# Nanobody mutants against a glycine cleavage regulatory protein

The surface under study combines helices with short strands and belongs to the regulatory protein for the glycine cleavage pathway from Gammaproteobacteria. The binder is a nanobody. All structures and changes in binding described here are computed, not measured.

Target sequence: MSKRLPPLNALRVFDAAARHLSFTRAAEELFVTQAAVSHQIKSLEDFLGLKLFRRRNRSLLLTEEGQSYFLDIKEIFSQLTEATRKLQARSAKGGADGEFTTQFCHPVAGAQALQL

Starting nanobody: QVQLVETGGGLVQAGGSLRLSCAASGRYANRFNAAWFRQAPGTEREFVALIETDGTTAYADSVKGRFVISRDNDKNMAYLQMNSLKSEDTAIYYCGAFLFPPPDPSELEERIFYWGQGTQVTVSS

Co-folded model of the target and the binder:
Amino acid sequence: MSKRLPPLNALRVFDAAARHLSFTRAAEELFVTQAAVSHQIKSLEDFLGLKLFRRRNRSLLLTEEGQSYFLDIKEIFSQLTEATRKLQARSAKGGADGEFTTQFCHPVAGAQALQL
Amino acid sequence: QVQLVETGGGLVQAGGSLRLSCAASGRYANRFNAAWFRQAPGTEREFVALIETDGTTAYADSVKGRFVISRDNDKNMAYLQMNSLKSEDTAIYYCGAFLFPPPDPSELEERIFYWGQGTQVTVSS
């Protein structure tokens, strides 16, 4: 069985879309088009073989699977951000032993680093 | 999943008080903000109050000054103290869990991840 990660940029998009329950507002946050958001969500859903969003009347909602996955993704991104922060603190000039208390990046900065 | 169980509903005379409780259990339960909604027969469910994990609160105008929402993060409990009750407060009261407060509280209902089954509050005149 392949050890494939899901499409990582689609996870970043999913996080924003789930927080806003709006592809338009997610697109505004991420500085992309609503069509790009829609395509990334579809790509993620195709990878997973299930739906993460559903419509009810005029509202966009998470499915039960979407709610569970969002909670897991939120935790994963938090851990990724923390791992990145610790590494940056260790490699600060002069091999500083102290841990910086200042946040260096947004919660999704670690996901952006994985694009490399 | 998070499960929500409301308790404390019942029959009370106008001018009386009642305290509702919402117990949250399950994975990630401690990360959720809590809200109370209510629904009277033949009406839409309406926002009553919310409390965020950091203690930030907001109230519907119709209950402001009479209701007090609070939480105990260690027990994953949210409470709604309802004072000076009126007949128009008669409804099924629902606890809801959410992660991200909307800019406008009118948008909160669609952001509820989990709902309790509700508890009946009846205010007699």

Residues are numbered sequentially along each chain, without an antibody numbering scheme. Every mutation is in the nanobody, and each mutant is built on the best design so far, the template. The first template is the starting nanobody, which cannot be placed reliably on the target.

## 1. F32Y + F113Y

Judged against the template, F32Y + F113Y confers greatly improved predicted binding. In CDR1, Y32 hydrogen-bonds to target Q67. In CDR3, Y113 lies against target L61, L62 and Q67 and hydrogen-bonds to the L62 backbone. The added hydroxyls plausibly fix the rings in place, though their contributions cannot be separated. This mutant becomes the template.

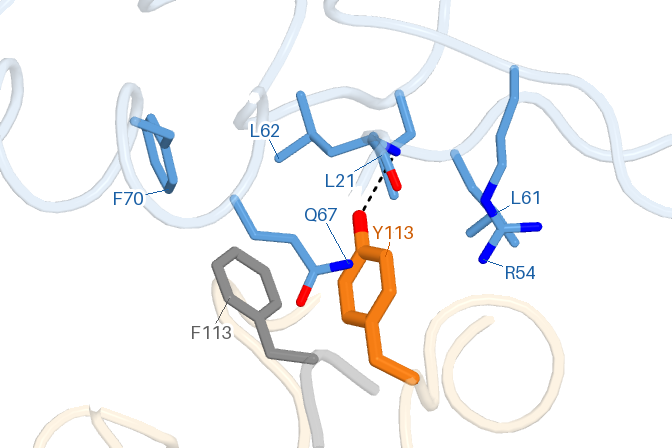
F113Y near target L61, L62 and Q67, with the old side chain gray, the new one orange and target residues blue. These views use one predicted model apiece and draw its polar contacts as dashes; the text goes by what most predictions agree on, which may be fewer bonds.

## 2. R31N + R111E

Computationally, R31N + R111E binds very unfavorably compared with the template, and no dependable pose emerges. In the template, R31 (CDR1) forms a salt bridge with target D72 and a hydrogen bond to the L71 backbone. R111 (CDR3) hydrogen-bonds to the backbone of target R19 and H20. Glutamate might suit the nearby target R25, but it cannot donate those bonds, and asparagine probably lacks the reach of R31.

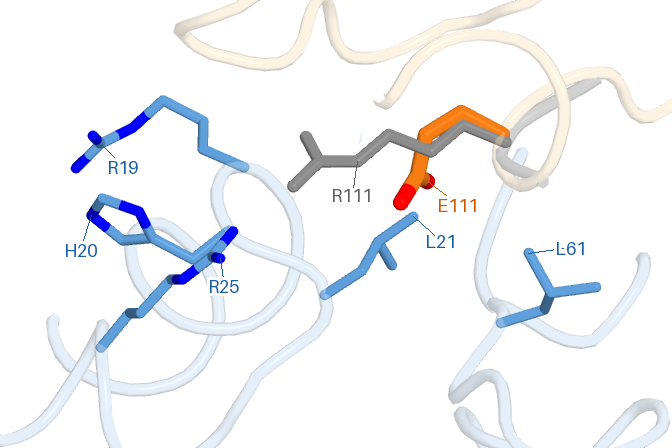
R111E, overlaid on the template's pose, near target R19, H20 and R25.

## 3. Y28R + E110D

With Y28R + E110D in place, predicted binding is stronger than for the template. In CDR1, Y28 rested against target S68 and L71. R28 keeps the L71 contact, hydrogen-bonds to the side chain and backbone of S68, and takes over the D72 salt bridge from R31. In CDR3, D110 gives up the hydrogen bonds E110 made to target R56 and S59. Arginine is thus the likelier, though untested, source of the gain. Both mutations enter the template.

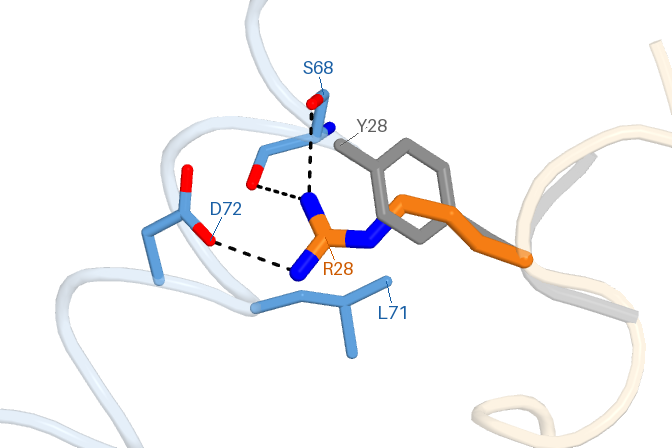
Y28R beside target S68, L71 and D72.

## 4. F100Y + R111Q

Relative to the template, F100Y + R111Q confers sharply diminished predicted binding. The pose moves: CDR3 residue 100 goes from target R19 to F70, and Q111 leaves the R19 and H20 backbone for L61 and Q67. New CDR3 contacts along the target's strands apparently do not repay the hydrogen bonds lost by R111, R28 and R31.

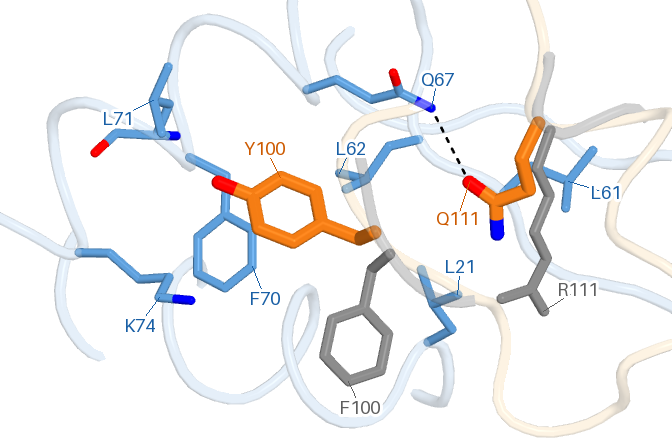
R111Q + F100Y near target L61, Q67 and F70, with the template overlaid on the new pose.

## 5. F100G + P102I

In the calculations, F100G + P102I binds comparably to the template, which is retained. G100 only grazes target F70, but the neighboring nanobody P101 takes over the contact with target R19, while R111 loses its bond to that residue's backbone. Position 102 has no lasting contact either way. The F100 ring appears dispensable.

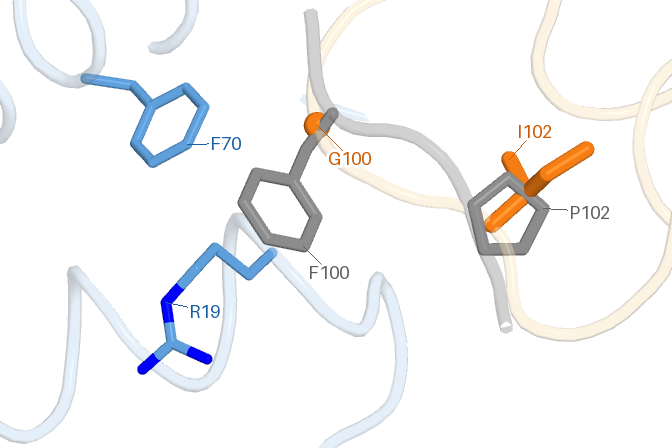
F100G + P102I with target R19 and F70.

## 6. T56N + P101I

With T56N + P101I, modelled binding is weaker than for the template. Neither original residue holds a lasting contact. In a shifted pose, N56 (CDR2) brushes target A111 and Q112, and I101 meets target G110. These contacts do not explain the decline; removing proline may loosen CDR3.

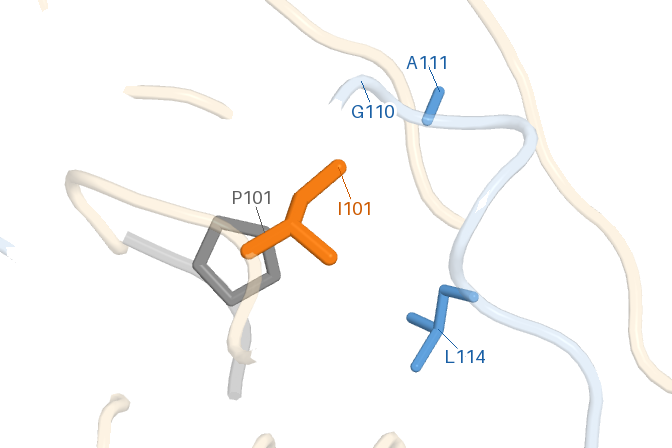
P101I near target G110, A111 and L114.

## 7. R31F + Y113E

Against the template, R31F + Y113E confers much poorer predicted binding, and the placement becomes uncertain. Phenylalanine cannot reproduce the hydrogen bond from R31 to the target L71 backbone. Glutamate puts a charge where Y113 covered target L61 and L62, probably a poor match for those greasy side chains.

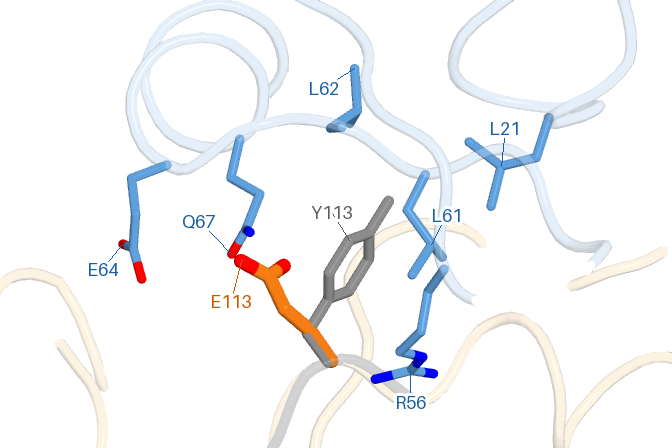
Y113E, overlaid on the template's pose, near target L61, L62 and Q67.

## 8. L99V + F100L

Computationally, L99V + F100L compares very unfavorably with the template. In CDR3, L99 nestles against target Q67, F70 and L71; the shorter valine loses Q67. L100 leaves target R19 for L21 and F70. The pose shifts, and although nanobody R27 gains a salt bridge with target D72, R28 and R31 lose their hydrogen bonds to S68 and L71. Close packing at 99 may help position CDR1.

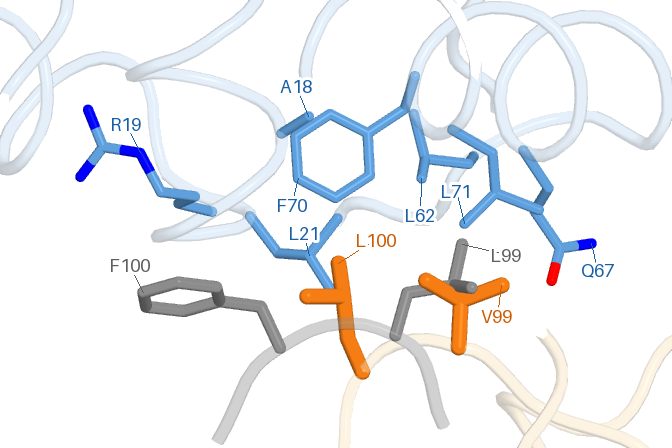
L99V + F100L among target L21, Q67, F70 and L71.

## 9. D110L + Y113W

With D110L + Y113W in place, predicted binding is far weaker than for the template, with no settled pose. D110 only skims target R56, S59 and L61, so suspicion falls mainly on tryptophan. It is bulkier than Y113 and lacks the hydroxyl that presumably bonds to the target L62 backbone.

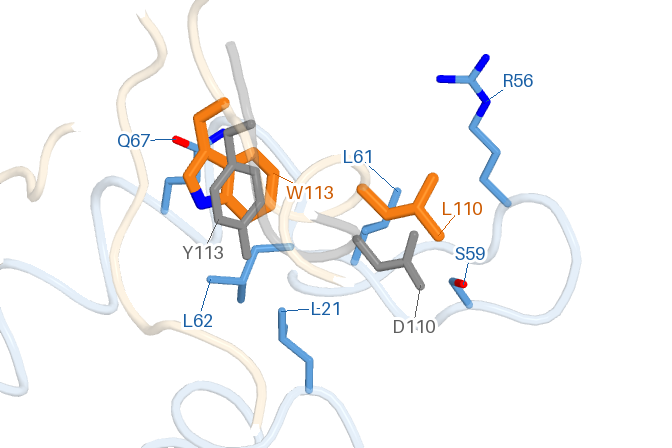
Y113W + D110L near target R56, S59, L61 and L62.

## 10. L99F + Y113N

Judged against the template, L99F + Y113N greatly reduces predicted binding and leaves the pose unresolved. Phenylalanine may crowd the space L99 fills beside target F70 and L71, while asparagine seems too small to cover target L61 and L62 as Y113 does.

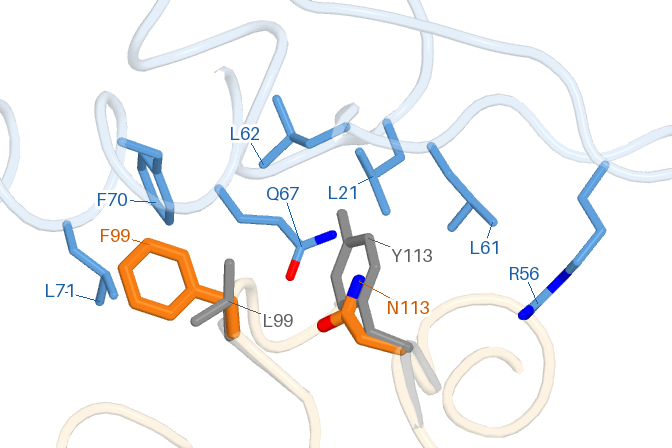
L99F + Y113N, overlaid on the template's pose, near target L61, L62, F70 and L71.

## 11. F100E + Y114L

The computed binding of F100E + Y114L compares unfavorably with the template's. E100 keeps contact with target R19, reaches F70 and forms a salt bridge with K74. However, L114 in CDR3 loses the hydrogen bond Y114 made to target Q67, and R31 loses its bond to the target L71 backbone. These losses seem to outweigh an exposed salt bridge.

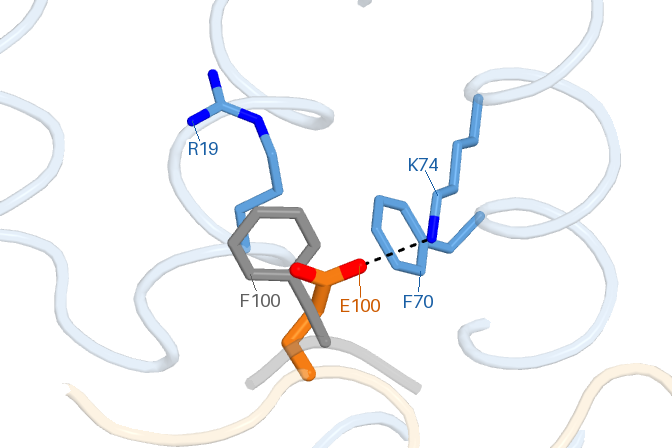
F100E with target R19, F70 and K74.

## 12. L99N + E107L

With L99N + E107L, modelled binding is much weaker than for the template, and no reliable pose remains. Asparagine brings a polar amide to the hydrophobic contact between L99 and target F70 and L71. Leucine removes the charge that pairs E107 (CDR3) with target R25. Either could be responsible.

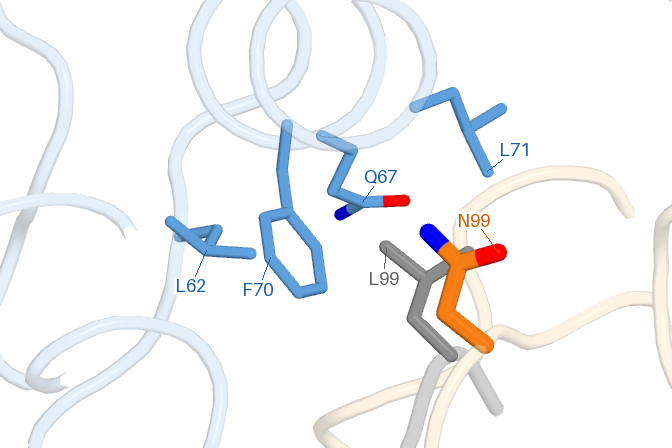
L99N beside target Q67, F70 and L71.

## 13. R28N + F100G

Compared with the template, R28N + F100G confers essentially no change in predicted binding, and the template stays. N28 keeps contact with target L71 but loses S68 and D72. Nanobody R31 resumes the D72 salt bridge, which may compensate. As before, G100 just reaches target F70, P101 covers target R19, and R111 loses its bond there.

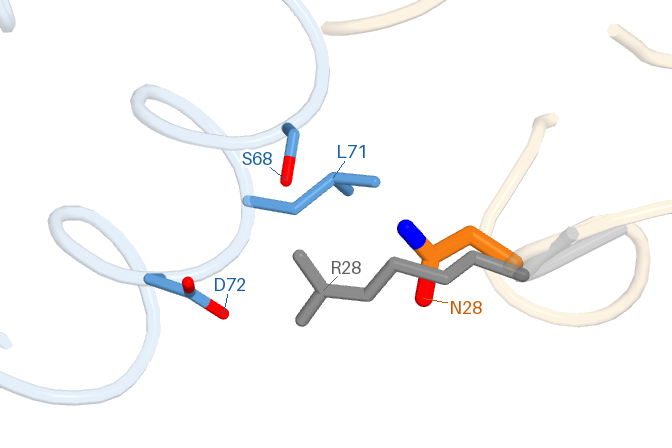
R28N beside target S68, L71 and D72.

## 14. R31L + L99D

Computationally, R31L + L99D binds far less favorably than the template and cannot be placed with confidence. Leucine could lie against target L71 as R31 does, but its side chain cannot hydrogen-bond to the backbone. Aspartate at 99 would bury a charge against target F70 and L71, which is probably costly.

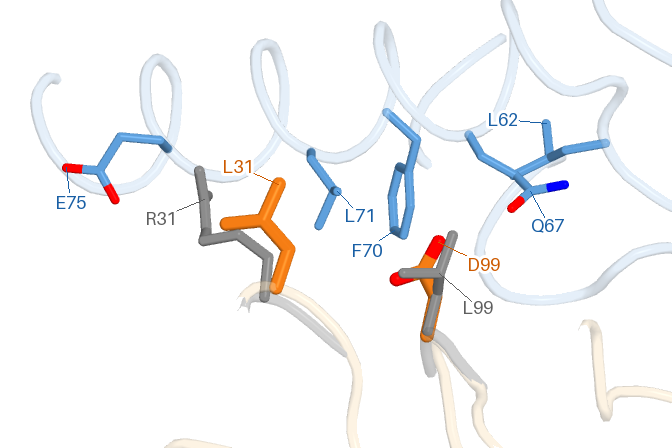
L99D + R31L, overlaid on the template's pose, near target F70, L71 and E75.

## 15. Y32S + E107D

With Y32S + E107D in place, predicted binding falls far below the template's, and the pose is undefined. Each mutation keeps a functional group but shortens its reach. Serine probably falls short of target Q67, the partner of Y32, and aspartate may miss target R25, the partner of E107.

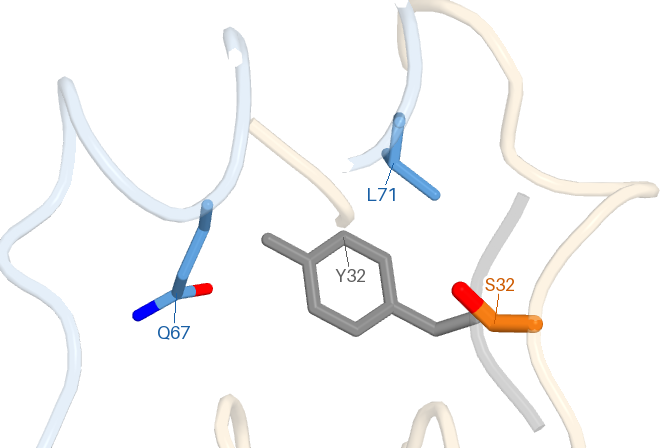
Y32S near target Q67 and L71.

## 16. Y32Q + Y113F

Relative to the template, Y32Q + Y113F confers greatly diminished predicted binding, without a trustworthy pose. Glutamine is polar but lacks the rigid ring that presents Y32 to target Q67. F113 keeps its ring but has no hydroxyl for the target L62 backbone. The result fits the first mutant without showing which tyrosine matters more.

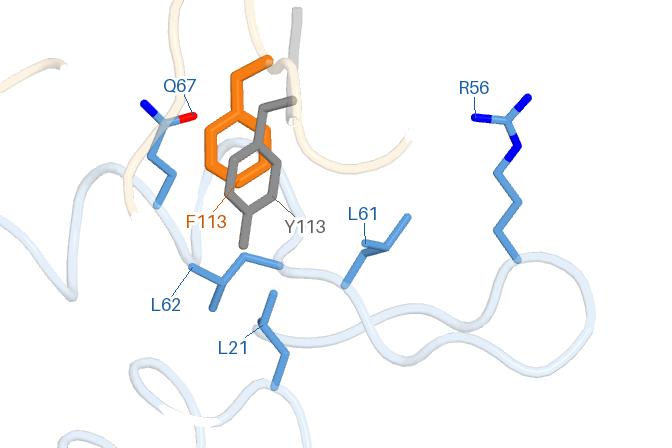
Y113F near target L61, L62 and Q67.

## 17. L99Y + F100I

In the calculations, L99Y + F100I binds very unfavorably compared with the template, and its placement is uncertain. Tyrosine may be too large for the site L99 occupies against target Q67, F70 and L71. Glycine can replace F100 beside target R19, but a branched isoleucine might still distort the loop.

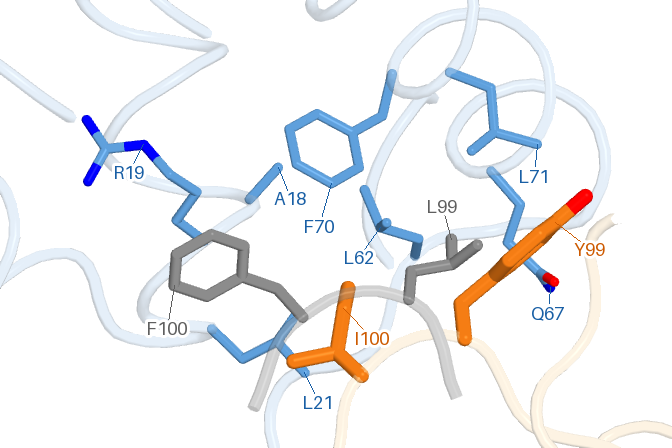
L99Y + F100I among target R19, Q67, F70 and L71.

## What the target asks of a binder

The best design is mutant 3, carrying Y28R + F32Y + E110D + F113Y. It has a confidently modelled interface and far better predicted binding than the start.

Final nanobody: QVQLVETGGGLVQAGGSLRLSCAASGRRANRYNAAWFRQAPGTEREFVALIETDGTTAYADSVKGRFVISRDNDKNMAYLQMNSLKSEDTAIYYCGAFLFPPPDPSELEDRIYYWGQGTQVTVSS

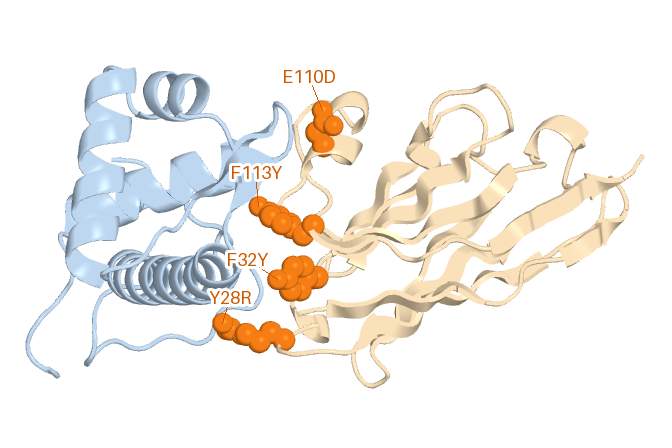
The final complex, with the target pale blue, the nanobody pale orange and the side chains that differ from the start as orange spheres.

Because the mutations come in pairs, preferences at single positions are inferences. The predictions favor tyrosines at nanobody 32 and 114 for hydrogen bonding to target Q67, and at 113 for covering target L61 and L62 while bonding to the backbone. They favor leucine at 99, against target F70 and L71; every smaller, larger or polar replacement belongs to a much poorer mutant.

Around this core, the predictions favor long charged side chains on the nanobody: R31 and R111 for the target backbone at L71 and R19/H20, E107 for target R25, and a CDR1 arginine for target D72. R28 fills that last role, though R31 can substitute. Position 100 accepts glycine, and 102 appears permissive.

The changes to avoid are those that put charge on the hydrophobic patches, shorten the polar anchors or trade the existing hydrogen bonds for new contacts elsewhere.